Mutating a minibinder against a Roadblock/LAMTOR2 domain-containing protein

The target was a Roadblock/LAMTOR2 domain-containing protein, modelled with this sequence: MLSIPTRKRTAPTQLLQLAKAEAHNILMNTRGVDFVMICSSDGFELGTVSHKNHHNTTKLAAVSSSILAMVTAFLKEIQLTGCNNITLDADNGKAILTAIPAVHYPMVMVTLSNKEVLLGQLLYSLKKASQTIAEADGE

The starting design was a 74-residue minibinder: SMKLDPDVDPHEVDVDEIEKRAEKFFKNFKKEMNKYFDENDVSEEEKEFYISLFEIFKEASDEWIKELREAKNQ

Backbone model:
């Protein structure tokens, strides 16, 4: 094997189980959502739930964490903190990147949906899930 | 398209200063992005992705600042 070992970020098993349960709840309770992934802030997949054949989760995790890091750096430059969600609209659906601002194990939730999703409901559910996961890490 | 959702009160911020800092950020970001392309073996497909992302992000930032200014003037 010729690859240089990458630094892996993991989270405690209980925190990951909670994060996956929250992702599962989003998937099952939100019409139009077909994929939810939890990844580390460094861009490593930590857990995935979906209705369909999965996407390239490794590349998606890396890209999603990079987008969130870029937005976070922007907010820091303009002396603001906190971005709840980043919504990307495409012709065939939406991608929503949600920060999970856990103090010890910051994560990103990546949600893929069709165009018919009730976005306000989805964004509210993602915010609640993010808060639940982040609060569990602070305990 | 991209939409940003910062948690900010329009009446507690200096929108002109935000706009100034955002312009600086995007100028520096573009410079760093081009440096990254020069220093790494970045495929043309990957370059197109990052350039498109940069432009979408800048557009989202401009739109958010406009919305912030409009909200402050109410």
């Amino acid at each position: 094997m010729l690859s240089i070992p990458t630094r892996k970020r993991t989270a405690p098993t209980q925190l990951l189980q909670l994060a996956k349960a929250e992702a599962h709840n989003i998937l099952m309770n939100t019409r139009g959502v077909d994929f939810v992934m939890i990844c580390s802030s460094d861009g490593f997949e930590l857990g995935t739930v979906s209705h369909k054949n999965h996407h390239n989760t490794t590349k998606l995790a890396a890209v999603s964490s990079s987008i969130l890091a870029m937005v976070t750096a922007f907010l820091k430059e303009i002396q603001l903190t906190g971005c709840n969600n980043i919504t990307l609209d495409a012709d065939n659906g939406k991608a929503i990147l949600t920060a999970i601002p856990a103090v010890h194990y910051p994560m990103v939730m990546v949600t893929l949906s069709n165009k018919e999703v009730l976005l306000g409901q989805l964004l509210y559910s993602l915010k609640k899930a993010s808060q639940t996961i982040a609060e569990a890490d602070g305990e | 398209s991209m939409k940003l959702d910062p948690d900010v009160d329009p009446h507690e911020v200096d929108v002109d200063e935000i706009e100034k800092r955002a312009e600086k950020f995007f100028k520096n970001f573009k410079k760093e992005m081009n440096k990254y392309f020069d220093e790494n073996d970045v495929s043309e497909e990957e370059k197109e992705f990052y350039i498109s992302l940069f432009e979408i992000f800048k557009e989202a930032s401009d739109e958010w600042i406009k919305e912030l200014r409009e909200a402050k003037n109410q």

The site had two parts. A helical surface of the target offered hydrophobic side chains, including Val63, Ile67, Met70, Val71, Phe74 and Ile78, which the binder covered with two helices. Beside it, a target strand paired with the binder's N-terminal strand through backbone hydrogen bonds at target Thr87 and Asp89.

All structures and binding outcomes here were computed, and none was measured. Each variant was made from, and compared with, the best design so far, called the reference.

The first variant, S1R+M2V+F25I+F57L, sent computed binding far down. In the starting binder, Ser1 had paired with target Asp89, Met2 had rested on Ile86 and Leu88, and both phenylalanines had touched target Phe74. The variant could not be placed reliably on the target. Shrinking three hydrophobic side chains may have left the interface underfilled, but no single mutation could be blamed.

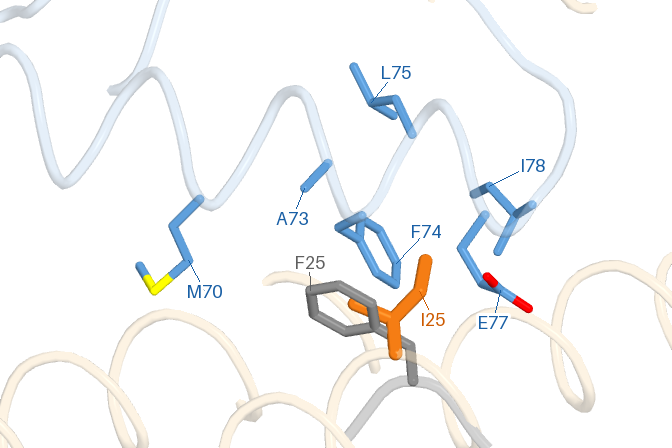
F25I is overlaid on the reference pose near target Ala73, Phe74 and Glu77, with the old side chain gray, the new one orange and target residues blue. The close-ups each come from a single predicted structure, whose polar contacts are dashed; the description keeps to bonds found in a majority of the models.

R21Y alone was predicted to be very harmful. Arg21, in the binder's first helix, had lain against target Glu77, Ile78 and Gln79, and no dependable complex emerged with tyrosine there. A flexible, positive side chain probably suited the acidic Glu77 better than a rigid, neutral ring.

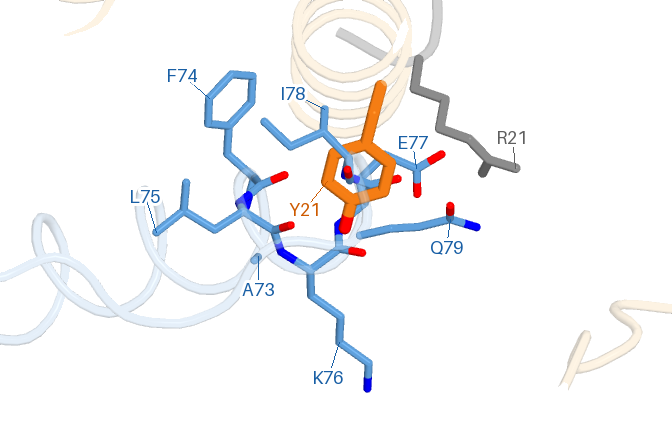
R21Y is overlaid on the reference pose near target Glu77, Ile78 and Gln79.

V13W+R21K+F25M greatly underperformed in silico, and its position on the target was uncertain. Val13, in a binder loop, had made no lasting contact, whereas Phe25 had covered target Ala73, Phe74 and Glu77. Lysine preserved the charge at position 21, so that charge alone did not sustain this combination.

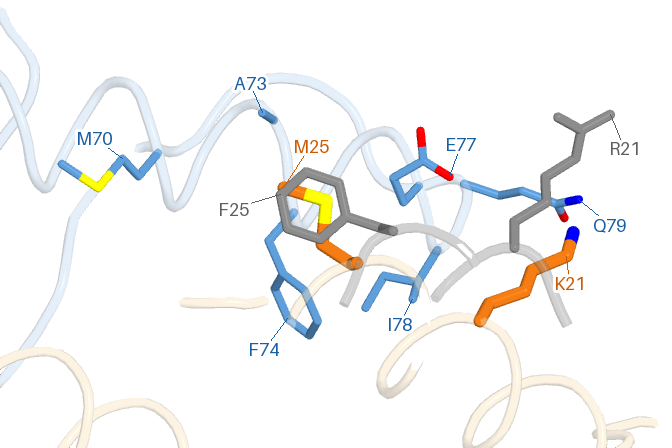
F25M and R21K are shown with target Ala73, Phe74, Glu77 and Ile78.

With S1K+F26V+F49V, computed binding dropped steeply. Binder Phe26 had touched target Phe74, and Phe49, in the second helix, had touched Val63. Valine may have been too short for either job, while the backbone bond from binder Ser1 should have depended less on the side chain. No trustworthy structure was available to check this.

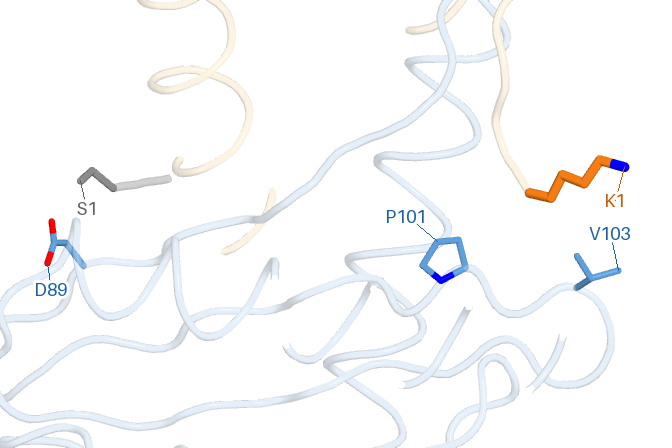
S1K is overlaid on the reference pose near target Asp89, Pro101 and Val103.

M2Y+R21Q+A22Q was predicted to be severely harmful and gave no settled binding arrangement. It enlarged the binder residue facing target Ile86 and Leu88, removed the positive charge beside Glu77, and put a longer, polar side chain where Ala22 had met target Phe74. Any of these could have contributed.

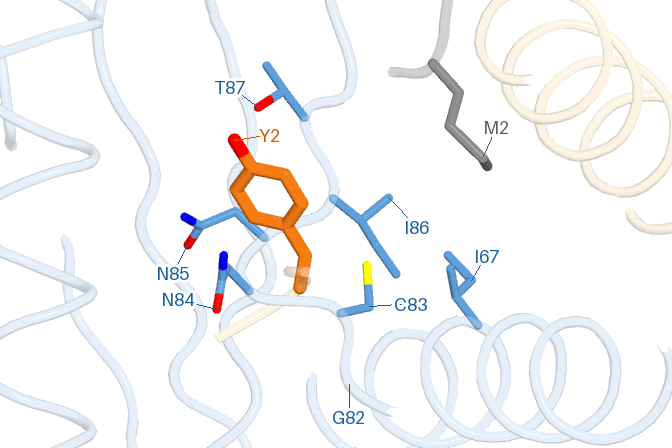
M2Y is overlaid on the reference pose near target Ile67, Ile86 and Thr87.

A22L underperformed by a wide margin in silico. Binder Ala22 had packed on target Phe74 with only a methyl group, and the leucine variant could not be docked with confidence. The space probably had little room for a larger side chain, even a hydrophobic one.

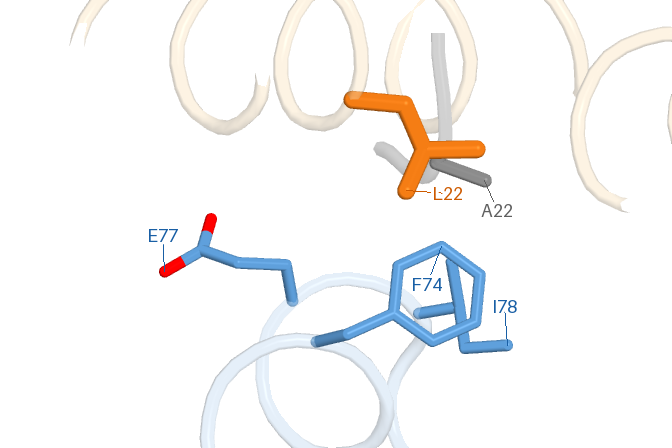
A22L is shown with target Phe74, Glu77 and Ile78.

With P6L, computed binding went up. Pro6, at the end of the binder's strand, had touched target Leu75, and leucine kept that contact while reaching Cys83. Nearby, binder Leu4 gained packing on Ile86, and binder Asp5 and Asp7 gained hydrogen bonds to target Asn85 and Asn84, respectively. Removing proline's backbone constraint may have let the strand settle along its partner. This variant became the reference.

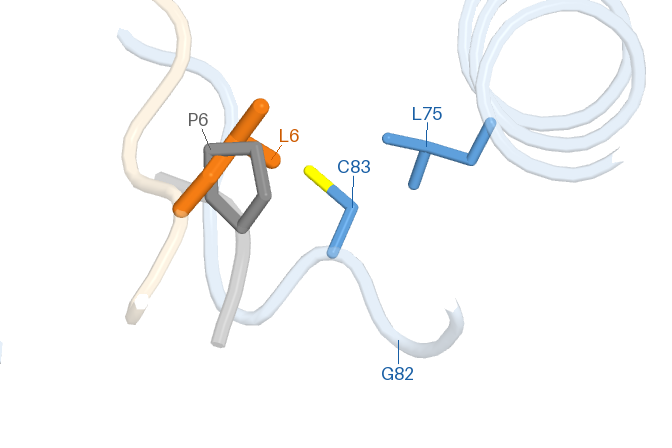
P6L is shown with target Leu75, Gly82 and Cys83.

D7N+F25V+F57W was predicted to be strongly harmful. It altered the binder's hydrogen-bonding partner for target Asn84, removed the ring at position 25, and enlarged the ring facing target Met70, Val71 and Phe74. A gap in one place and crowding in another were plausible, although the modelled complex was too uncertain to show either.

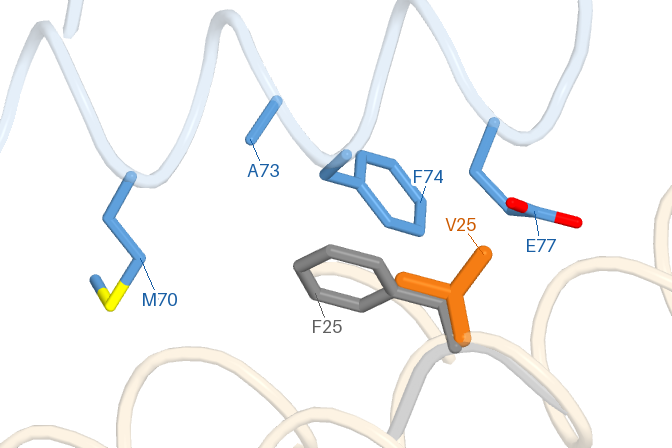
F25V is overlaid on the reference pose near target Ala73, Phe74 and Glu77.

Computed binding fell sharply with S1G+V13F+L53Y, which had no reliable placement. Binder Leu53 had packed on target Ile67 and Met70, where tyrosine's bulk and hydroxyl may have fitted poorly. Glycine could also have loosened the strand's tip, and phenylalanine added bulk where Val13 had only grazed target Leu80.

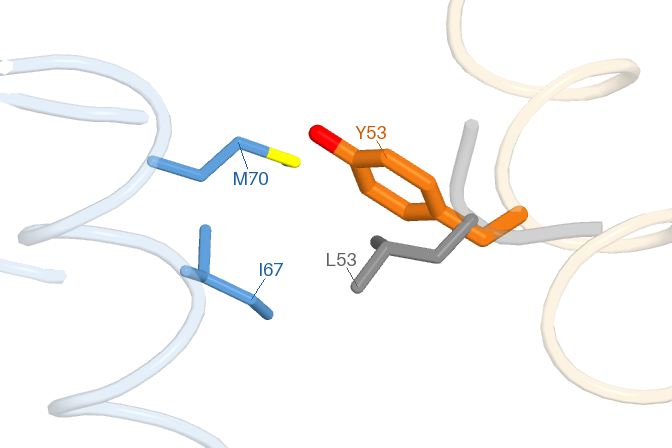
L53Y is overlaid on the reference pose near target Ile67 and Met70.

K3Y was predicted to be harmless but brought no clear gain, so the reference stayed. Like lysine, tyrosine paired with target Thr87 through its backbone, an interaction many side chains allow. It added packing on Thr87, and binder Trp64 reached target Phe74. These gains may have been offset as binder Leu4 lost Val71 and Asp7 lost its bond to Asn84.

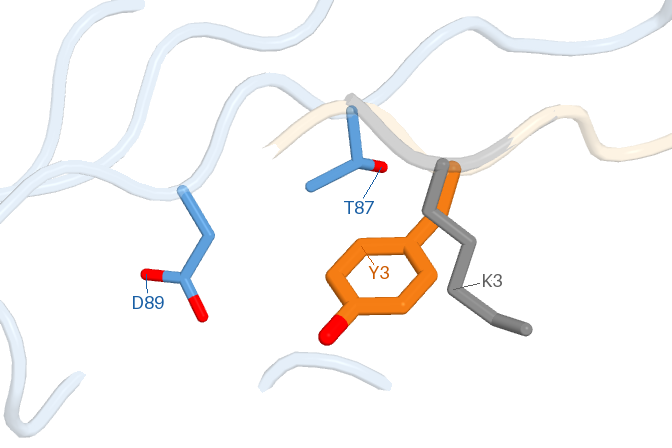
K3Y is shown with target Thr87 and Asp89.

R21E+A22P+F25Q+F26R underperformed drastically in silico and yielded no credible complex. In the reference, binder Arg21 formed a salt bridge with target Glu77, which glutamate would be expected to repel. Proline tends to disrupt helices, and polar side chains replaced the rings of Phe25 and Phe26 against target Phe74, so there were several likely causes.

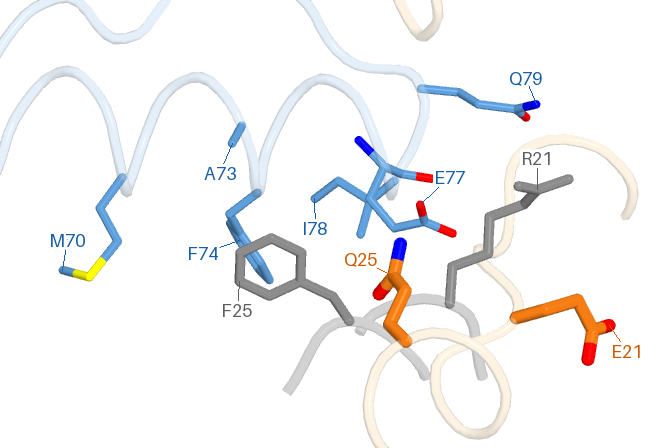
F25Q and R21E are overlaid on the reference pose near target Phe74, Glu77 and Ile78.

K3Y+F57L+W64L outperformed the reference in silico, and all three mutations were carried forward. Binder Tyr3 kept the backbone pairing with target Thr87. In the second helix, Leu57 held Phe74 but gave up Met70 and Val71, while Leu64 only brushed Ile78 and Leu80, where tryptophan had packed. Binder Ala22 also lost Phe74. In exchange, binder Met2 reached target Val71, Phe49 reached Ser66, and Glu45 formed a salt bridge with Lys59. Since K3Y alone had been neutral, the smaller side chains may have let the binder seat itself better, though neither leucine was tested alone.

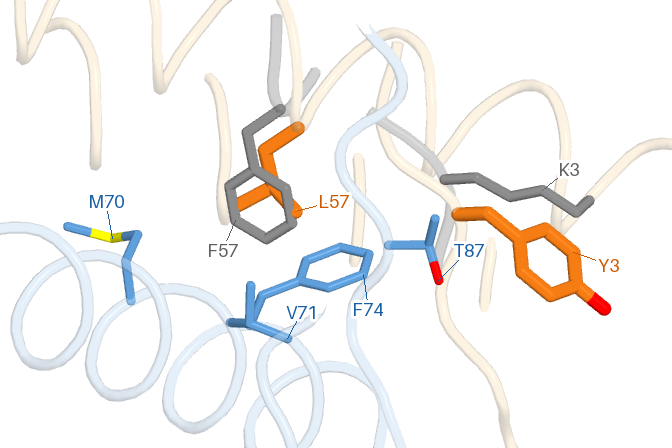
F57L and K3Y are shown with target Met70, Val71, Phe74 and Thr87.

D5E+F49R+L57F+L64A drove computed binding far down. Binder Phe49 had covered target Val63, Ser66 and Ile67, but Arg49 made no stable contact, and neither did Ala64. Glu5 kept the strand's hydrogen bonds to target Asn84 and Asn85, and Phe57 recovered Met70 and Val71. Elsewhere in the binder, Ala22 regained Phe74, while Met2 lost Val71, Leu6 lost Cys83 and Asp7 lost its bond to Asn84. Uncovering the hydrophobic patch beneath position 49 was a plausible part of the cost.

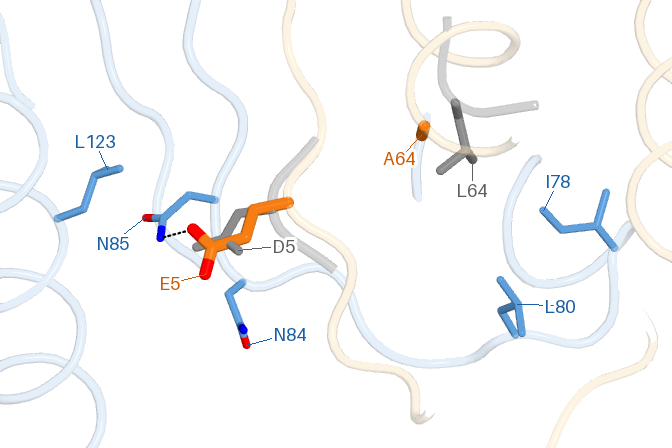
D5E and L64A are shown with target Ile78, Leu80, Asn84 and Asn85.

V13L+I18L+R21V was predicted to be highly harmful. Binder Leu13 now packed on target Leu80, but position 18 lost that residue and kept only Ile78. Val21 still touched target Glu77 and Ile78, yet lacked arginine's salt bridge, its hydrogen bond to the Glu77 backbone and its reach to Gln79. Binder Phe25 also lost Ala73, among other shifts. The missing polar contacts offered an explanation consistent with every earlier replacement of Arg21.

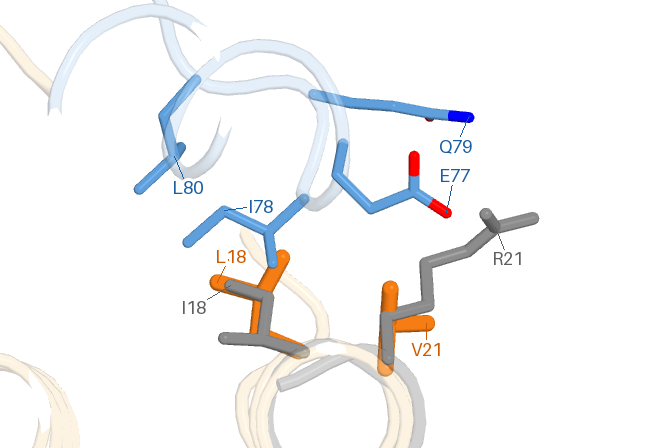
R21V and I18L are shown with target Glu77, Ile78, Gln79 and Leu80.

D7E+E17D+F29Q+F54Y was predicted to be helpful and became the reference. In the binder's loop, Glu7 kept the hydrogen bond to target Asn84 and added a salt bridge with Lys127, probably because glutamate reaches farther than aspartate. Gln29 packed on target Met70 as phenylalanine had, while Asp17 and Tyr54 made new, glancing contacts with Gln79 and Met70, respectively. Binder Tyr50 gained packing and a hydrogen bond at target Ser66, and Leu57 reached Met70. However, Asp5 lost its packing on Asn84 and Arg21 lost its salt bridge, suggesting that arginine's value went beyond that bridge. Credit could not be divided among the four mutations.

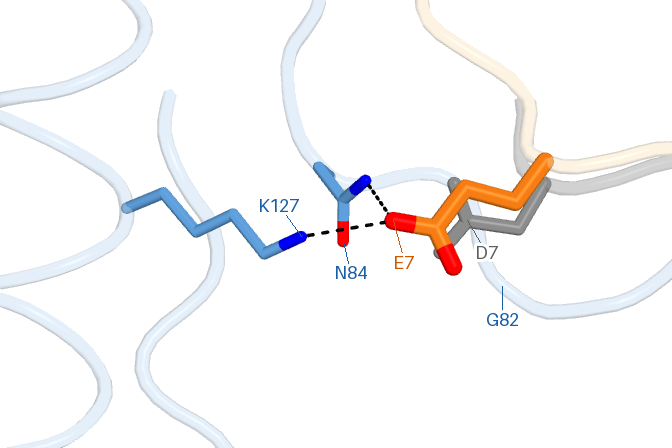
D7E is shown with target Gly82, Asn84 and Lys127.

Y50R left computed binding about level and was not kept. Arginine gave up tyrosine's hydrogen bond and packing at target Ser66, while binder Phe25 and Tyr54 gained packing on Met70. Either the Ser66 contact contributed little or the new packing compensated for it.

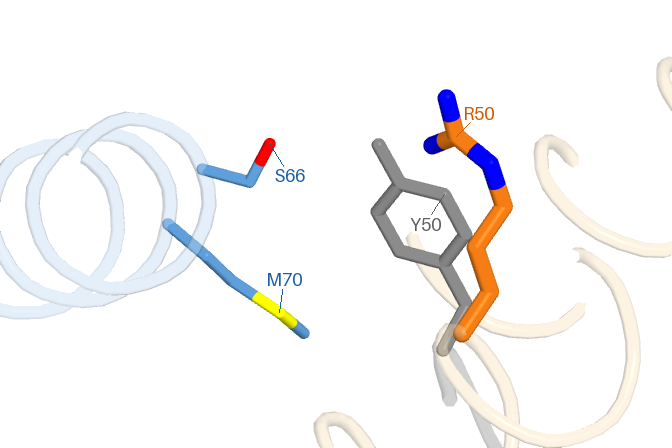
Y50R is shown with target Ser66 and Met70.

M2L+H11K+L53I underperformed the reference in silico. Binder Leu2 kept target Ile86 and Leu88 but no longer reached Val71. Position 11 remained free of lasting contacts, and Ile53 still touched target Ile67 and Met70. Binder Leu4 lost Phe74, and Tyr50 lost its hydrogen bond to Ser66. Methionine's longer, unbranched chain may have bridged the target's strand and helix better, although its effect was not isolated.

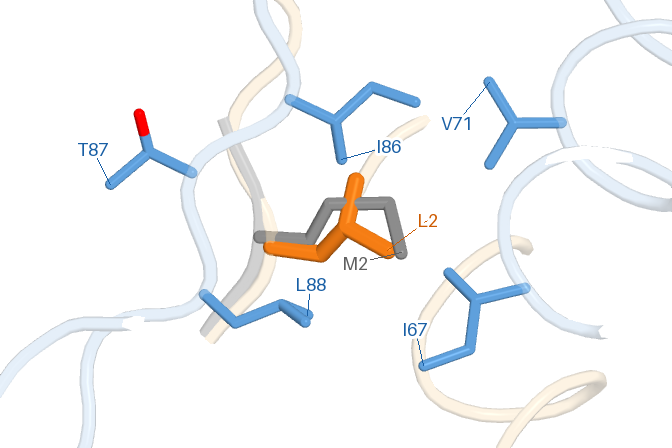
M2L is shown with target Val71, Ile86 and Leu88.

With L53H, computed binding went down. Histidine touched target Ile67 and Met70 as leucine had, but binder Gln29 lost Met70, and Phe49 lost Ser66 and Ile67. A flat, polar ring probably matched this hydrophobic patch less well and disturbed its neighbours.

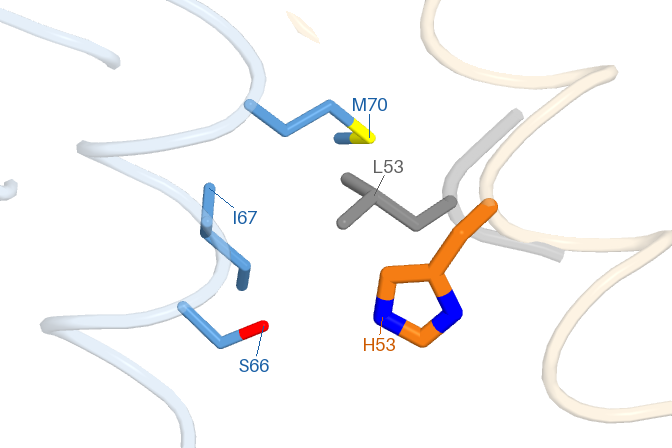
L53H is shown with target Ser66, Ile67 and Met70.

The best design overall carried K3Y+P6L+D7E+E17D+F29Q+F54Y+F57L+W64L. It far outperformed the starting design in silico, and its interface was predicted with confidence.

Its sequence was: SMYLDLEVDPHEVDVDDIEKRAEKFFKNQKKEMNKYFDENDVSEEEKEFYISLYEILKEASDELIKELREAKNQ

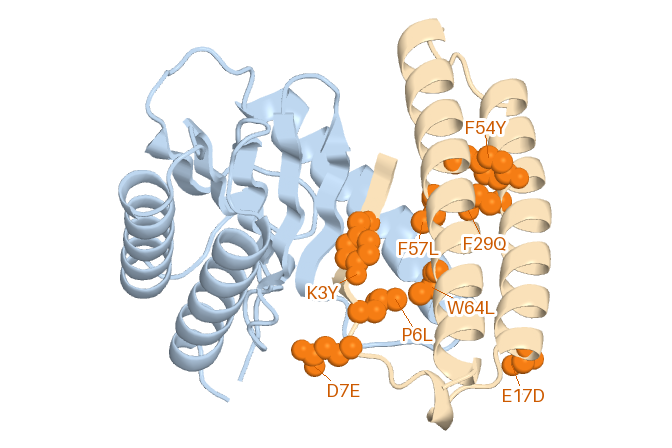
The final complex is shown with the target pale blue, the binder pale orange and the side chains that differ from the start as orange spheres.

The predictions favored a binder strand paired along target Asn84 to Asp89, with hydrophobic side chains reaching toward the target's helix. In the binder, that meant methionine at position 2, leucine at 4, and leucine in place of proline at 6, the only improvement traced to a single mutation. Position 3 accepted lysine or tyrosine. At the edges, binder Glu7 and Glu45 met target Lys127 and Lys59, although neither salt bridge was tested alone.

On the helical surface, the predictions favored binder Arg21 beside target Glu77, a small Ala22, the rings of Phe25 and Phe26 against target Phe74, and hydrophobic Phe49 and Leu53 over Val63, Ile67 and Met70. Leucines at binder positions 57 and 64 did well together, while positions 29 and 50 tolerated the loss of their rings. The clearest changes to avoid were tyrosine at 21, added bulk at 22 and a polar ring at 53. Every variant that replaced Arg21, Phe25, Phe26 or Phe49 had much lower computed binding, though the evidence for the phenylalanines came only from combined mutations.